# Mutating a minibinder against a bacterial DUF4399 protein

The target was a bacterial DUF4399 domain-containing protein, possibly just one domain of it.

Target sequence: MNLTSNIMAQPSAKEVRGAAPVVPVKNEPLPKLFVYPPLAGPLKLGQVVIQYRADNVHFVPVYGVGALDVSPRVGHVHVTVDNAAWHWADASGEPIILNGFLPGKHTVLIELADPTHKIIDSKEVSFIIPDVKKG

The 66-residue starting binder: MKITIIEIPFDEDDKDAPIEIIVNREENILIFETKDGDELEVPFAKGTIISFGQKDGKAKVTLIKP

Folding the sequences together gives this model.
Amino acid sequence: MNLTSNIMAQPSAKEVRGAAPVVPVKNEPLPKLFVYPPLAGPLKLGQVVIQYRADNVHFVPVYGVGALDVSPRVGHVHVTVDNAAWHWADASGEPIILNGFLPGKHTVLIELADPTHKIIDSKEVSFIIPDVKKG
Amino acid sequence: MKITIIEIPFDEDDKDAPIEIIVNREENILIFETKDGDELEVPFAKGTIISFGQKDGKAKVTLIKP
Repeated sequence: MNLTSNIMAQPSAKEVRGAAPVVPVKNEPLPKLFVYPPLAGPLKLGQVVIQYRADNVHFVPVYGVGALDVSPRVGHVHVTVDNAAWHWADASGEPIILNGFLPGKHTVLIELADPTHKIIDSKEVSFIIPDVKKG
Repeated sequence: MKITIIEIPFDEDDKDAPIEIIVNREENILIFETKDGDELEVPFAKGTIISFGQKDGKAKVTLIKP
């Protein structure tokens, strides 16, 4: 196996602690994350569907310092719910789908990350899960 | 339609507890990564709907096959 992205041969998910990549590719516009409000229809039923997109970053599940010098830029998002100690990473660009929340206010933090997991942009979305037990 | 539920406890002091979940839709795998960098891969069928939640201090991942 000759595909290496960091100090170790990490094929996919392992974060790389290489030398910091400090500059974007010359003359490319800066990356920017756009996050839309949760879809109103699903939200009325307690389901959260959040669409997002990024300018100047292609979502590809490729990681490590070797992926920083790719044009067009590649990256992924990190998603954290209610400031939990865990998050997930996704490079598909597919909508974020959340279920199983208690009624009340919740937050979701979406972070645009480069292949070394350095955060480039972020947005936070707040929403209210309705109490559907009220009859 | 088939529904699979994976519940994952968080524990900041447990090095074996997952800290990151990675969704790879090109390979159709979920990767659960621990603080030490150990990985567990869970495959899913193409077209699976993946939903995230949190219940009783656990991450809850729901896989819904079309």

The site centered on target residues A84–S92 and I97–L102, with P61 and E94 at its margins. All structures and binding effects here were model predictions, and experiments might disagree. Mutations are on the binder, and "the parent" means the best design up to that point.

## E33Q

Binder E33, in strand 3, had no steady target contact. Removing its charge left predicted binding roughly flat. Q33 found no partner either, and although binder R25 gained a salt bridge to target E94, the parent stayed.

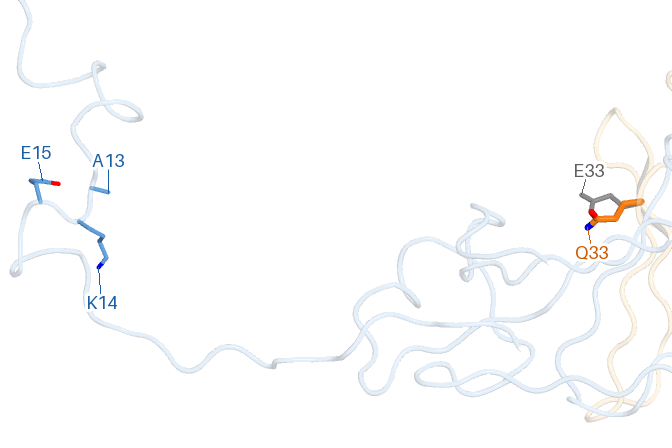
E33Q near target A13, K14 and E15, with the old side chain gray, the new one orange and the target blue. Only one of the repeated predictions is pictured each time, with dashes for its possible hydrogen bonds; some don't hold up in repeat predictions, and the text doesn't count them.

## D16K

Binder D16 sat in a loop, without lasting contact with the target. The charge reversal was predicted to bind more strongly and became the parent. K16 made no steady contact either, so the contacts did not explain the gain.

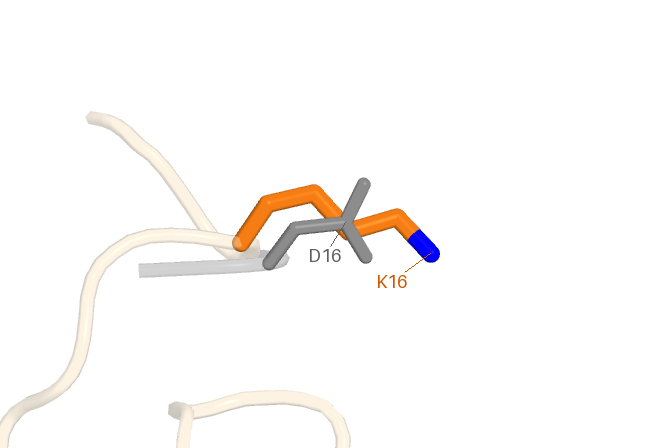
D16K, with no target residue near enough to draw.

## E20Y and F52E

Binder E20 lay against target H87. Binder F52, in strand 5, rested on target W86 and W88 and made backbone hydrogen bonds to I97 and N99. Relative to the parent, this mutant was predicted to bind far worse, and the model could not place it reliably. Putting a carboxylate against the tryptophans was probably costly, though E20Y may have contributed.

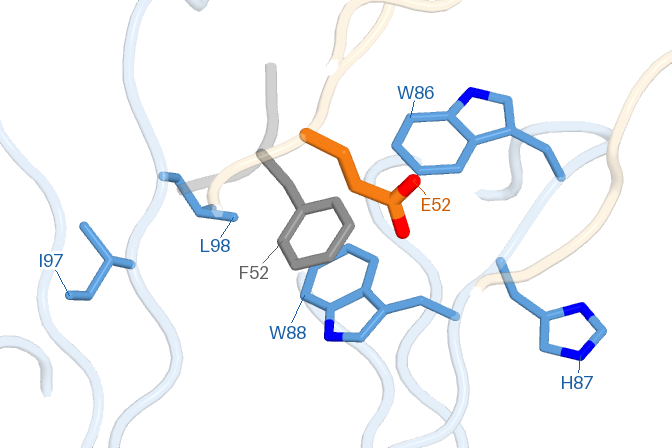
F52E laid onto the parent's pose, with target W86, H87, W88, I97 and L98.

## I19L and A59L

Binder I19, in strand 2, made a backbone hydrogen bond to target H87, while A59, in strand 6, touched target W86. With both leucines installed, the binder was predicted to be superior, and it became the parent. Both leucines contacted W86, L19 added a backbone bond to target A85, and binder F10 also reached A85. Fuller coverage of the tryptophan plausibly helped, though this mutant alone could not assign the credit.

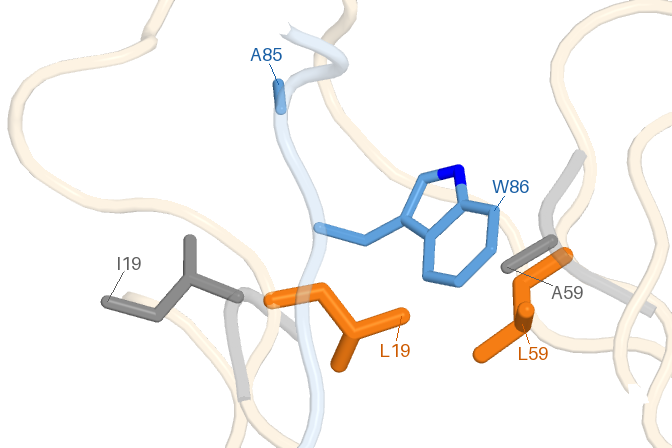
I19L and A59L beside target A85 and W86.

## K15Q and I21V

Binder loop residue K15 touched target A85. Binder I21 lay on target W88, its backbone paired with H87 and A89. Predicted binding fell sharply. Q15 lost the A85 contact, while V21 kept the contacts of I21. The lost loop contact, lost charge or smaller side chain on W88 could each have mattered.

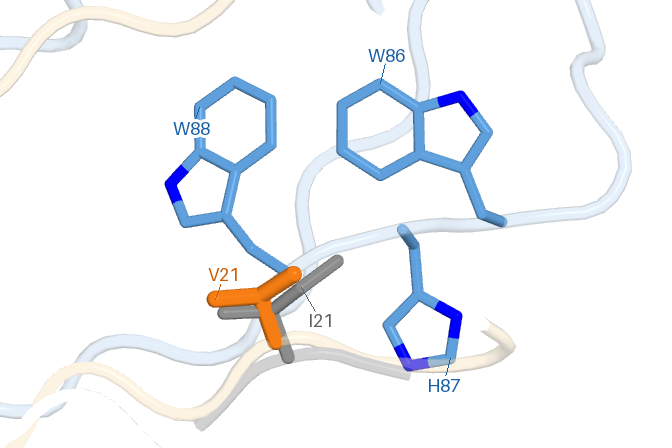
I21V beside target W86, H87 and W88.

## L19I

Binder L19 touched target W86 and bonded through its backbone to A85 and H87. Restoring isoleucine gave about equivalent predicted binding, so the parent stayed. I19 kept only the H87 bond. Leucine's extra contacts thus seemed dispensable, pointing to A59L as the source of the earlier gain.

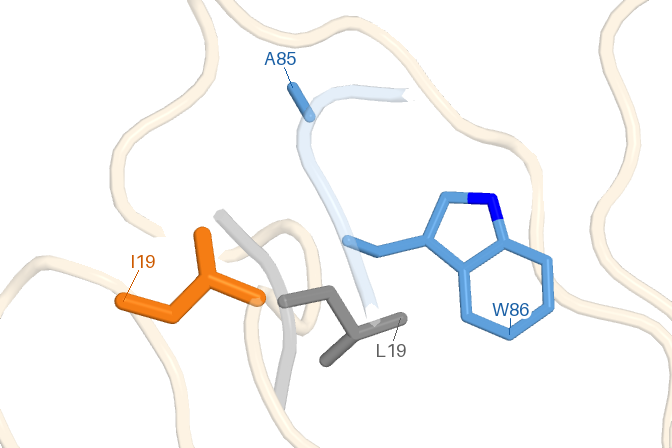
L19I beside target A85 and W86.

## F10Y and L19I

Binder loop residue F10 lay against target A85 and W86, and L19 again bonded to A85 and H87 and touched W86. This mutant was predicted to bind better and became the parent. Y10 contacted only W86, and I19 kept only its H87 bond. Since L19I alone had been neutral, F10Y was the likely cause, though no contact revealed a role for the added hydroxyl.

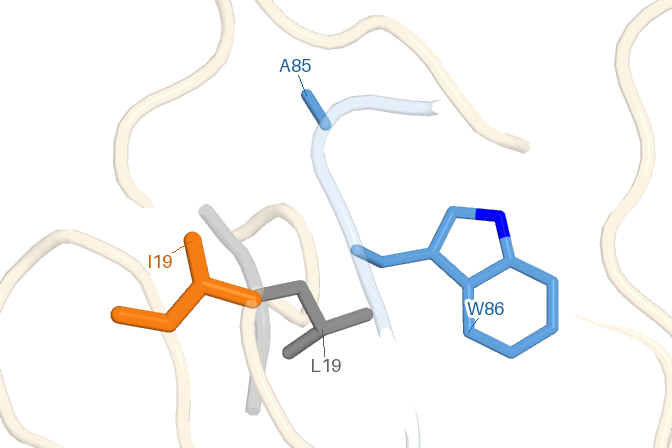
L19I in the double mutant, beside target A85 and W86.

## Y10F and R25K

Binder Y10 rested on target W86, and binder loop residue R25 on target S92 and E94. With these mutations, the binder was predicted to be inferior. F10 regained A85, and K25 kept both neighbors while forming a salt bridge to E94. Undoing F10Y could account for the decline, so lysine was not necessarily at fault.

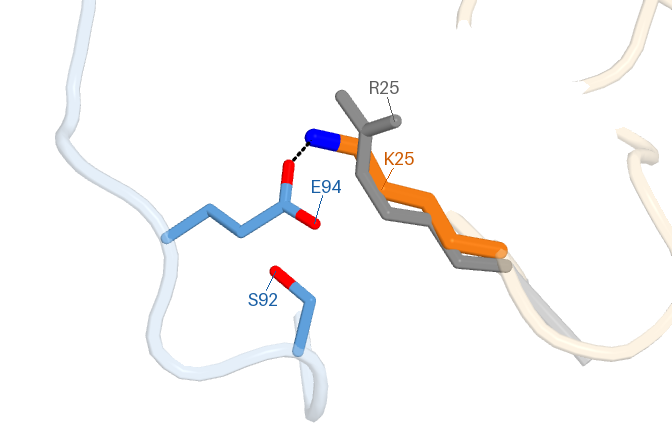
R25K beside target S92 and E94.

## I19V and L59Q

Binder I19 held its backbone bond to target H87, and L59 lay on target W86. Predicted binding dropped steeply. V19 kept the bond and Q59 still touched W86, but binder Q54 lost its hold on that tryptophan, among other shifts. A polar amide probably covered the indole less well than leucine, although I19V was not tested separately.

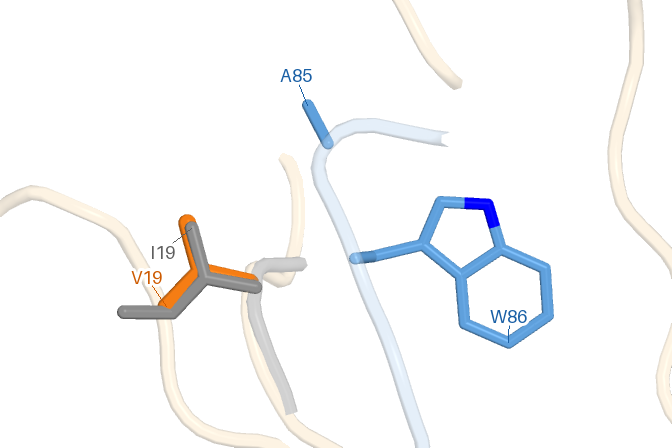
I19V beside target A85 and W86.

## I49R and Q54I

In binder strand 5, I49 only grazed target I97, whereas Q54 hydrogen-bonded to target W86 and lay against W86 and F101. The mutant was predicted to be much weaker, with no dependable bound structure. Losing glutamine's polar group or placing a charge near I97 might have been responsible.

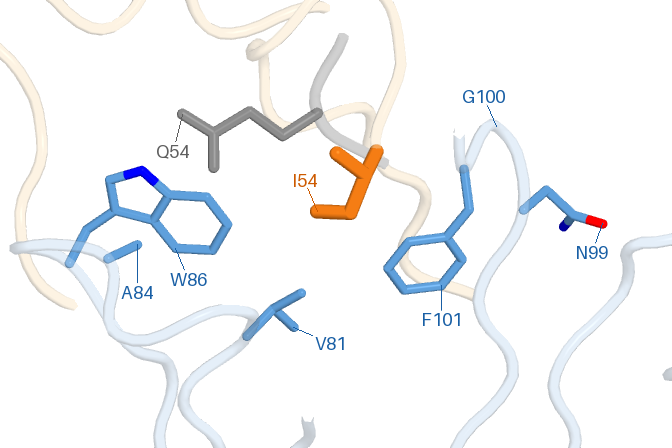
Q54I among target V81, A84, W86, N99, G100 and F101.

## R25T

Binder R25 lay along target S92 and E94. Relative to the parent, the threonine mutant was predicted to bind far worse, and its placement became uncertain. Lysine had preserved these contacts, suggesting that the position needed a long, positive side chain near the acidic E94.

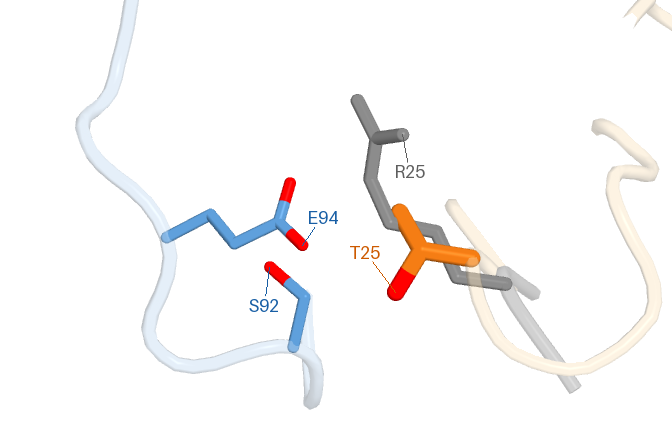
R25T beside target S92 and E94.

## E20I and R25Y

Binder E20 touched and hydrogen-bonded to target H87, while R25 contacted target S92 and E94. With both replaced, the binder was predicted to be greatly inferior and had no trustworthy binding mode. Isoleucine's side chain cannot hydrogen-bond to histidine, and tyrosine offers E94 no positive charge, so either could have hurt.

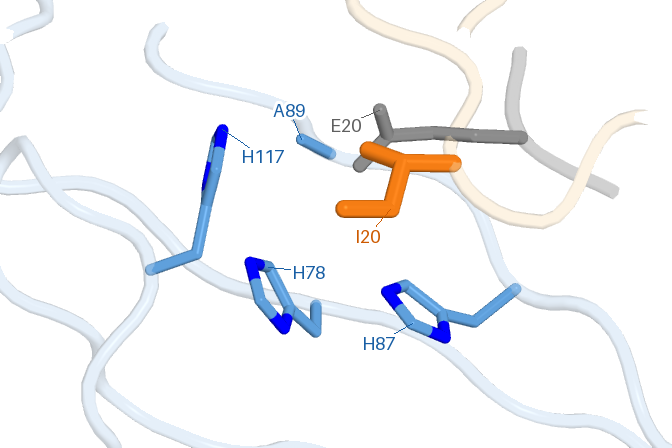
E20I near target H78, H87, A89 and H117.

## E20D and E26K

Binder E20 bonded to and rested on target H87, and binder loop residue E26 touched target P61. Predicted binding went down. D20 kept the hydrogen bond but lost the packing, and K26 still touched P61. Elsewhere, binder I21 lost target W86, binder K55 lost target L102, and contacts around A85 rearranged. Aspartate may have been too short, but the charge reversal could also have contributed.

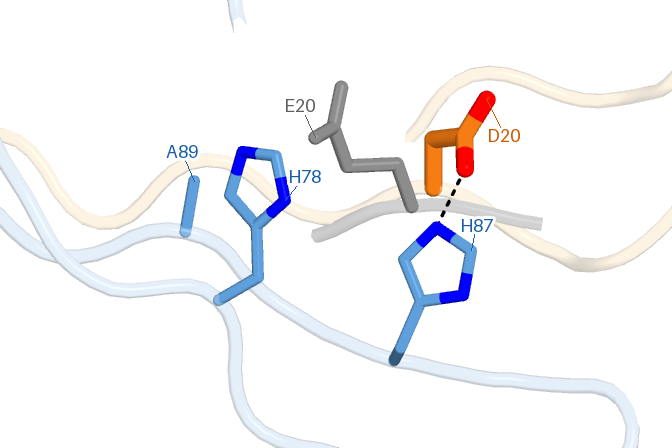
E20D near target H78, H87 and A89.

## I19F and Q54Y

Binder I19 paired with the backbone of target H87, and Q54 bonded to target W86 while touching F101. The mutant was predicted to be far weaker and could not be positioned with confidence. The new rings may have crowded the space around W86, though neither was tested alone.

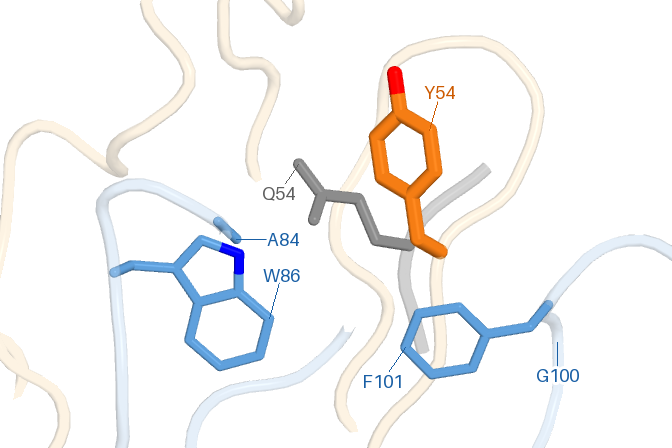
Q54Y laid onto the parent's pose, with target A84, W86, G100 and F101.

## R25Y and Q54I

Binder R25 contacted target S92 and E94, and Q54 contacted target W86 and F101. Relative to the parent, predicted binding was far worse, again without a reliable complex. Each mutation had appeared in another poorly scoring pair, and removing polar groups at both spots was a plausible cause.

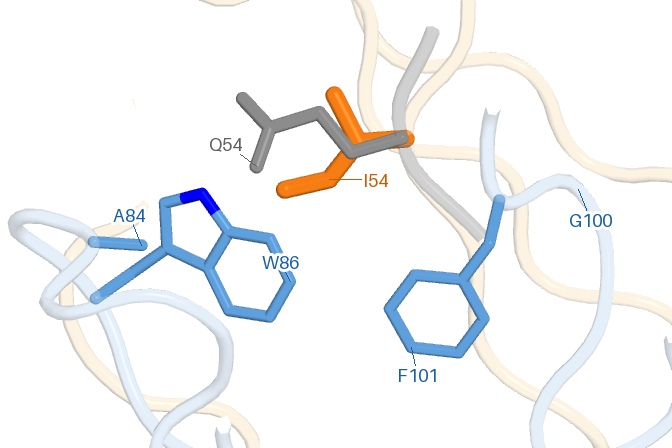
Q54I beside target A84, W86, G100 and F101.

## Q54P

Binder Q54 hydrogen-bonded to target W86 and nestled against W86 and F101. With proline installed, the binder was predicted to be much inferior. P54 touched target G100 and F101 but left W86, and binder I19 and E20 lost their hydrogen bonds to target H87. New contacts, including a salt bridge from binder R25 to target E94, did not compensate. Proline lacks both glutamine's amide and a backbone NH, so it probably removed an anchor and may have distorted the strand.

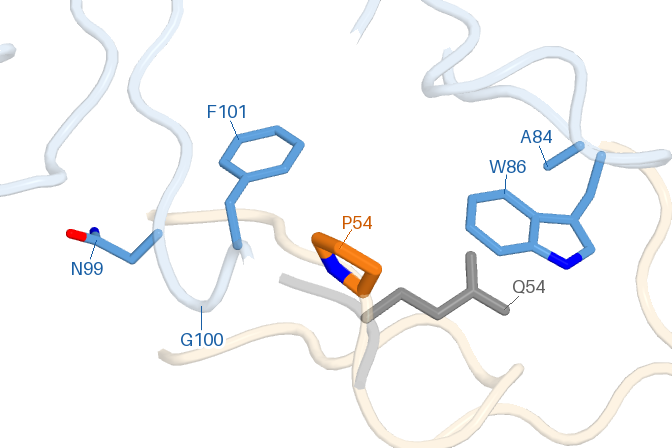
Q54P beside target A84, W86, N99, G100 and F101.

## The best design

The best design came from the F10Y and L19I mutant. It differed from the start by F10Y, D16K and A59L, and was predicted to bind far better, with a confidently modelled interface.

Final sequence: MKITIIEIPYDEDDKKAPIEIIVNREENILIFETKDGDELEVPFAKGTIISFGQKDGKLKVTLIKP

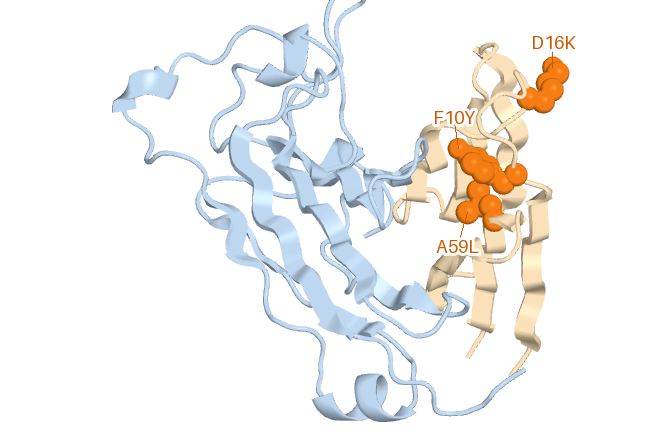
The final complex, with the target pale blue, the binder pale orange and the changed side chains as orange spheres.

## What this target wants

The predictions favored backbone pairing on both sides of the site: binder I19, I21 and V23 with target H87 and A89, and binder F52 with target I97 and N99. Target W86 and W88 were best served by nonpolar cover from binder I21, F52 and L59, with tyrosine preferred at 10. Isoleucine and leucine were equally acceptable at 19.

Around that core, the models favored glutamine at binder position 54 against target W86, a long positive side chain at 25 near target E94, and, less certainly, glutamate at 20 against target H87. Lysine at 16 helped without an evident contact.

The clearest things to avoid were threonine at 25 and proline at 54. Paired mutations also argued, more tentatively, against polar replacements at 52 or 59, isoleucine or tyrosine at 20, 25 or 54 where they were tried, and trimming I21.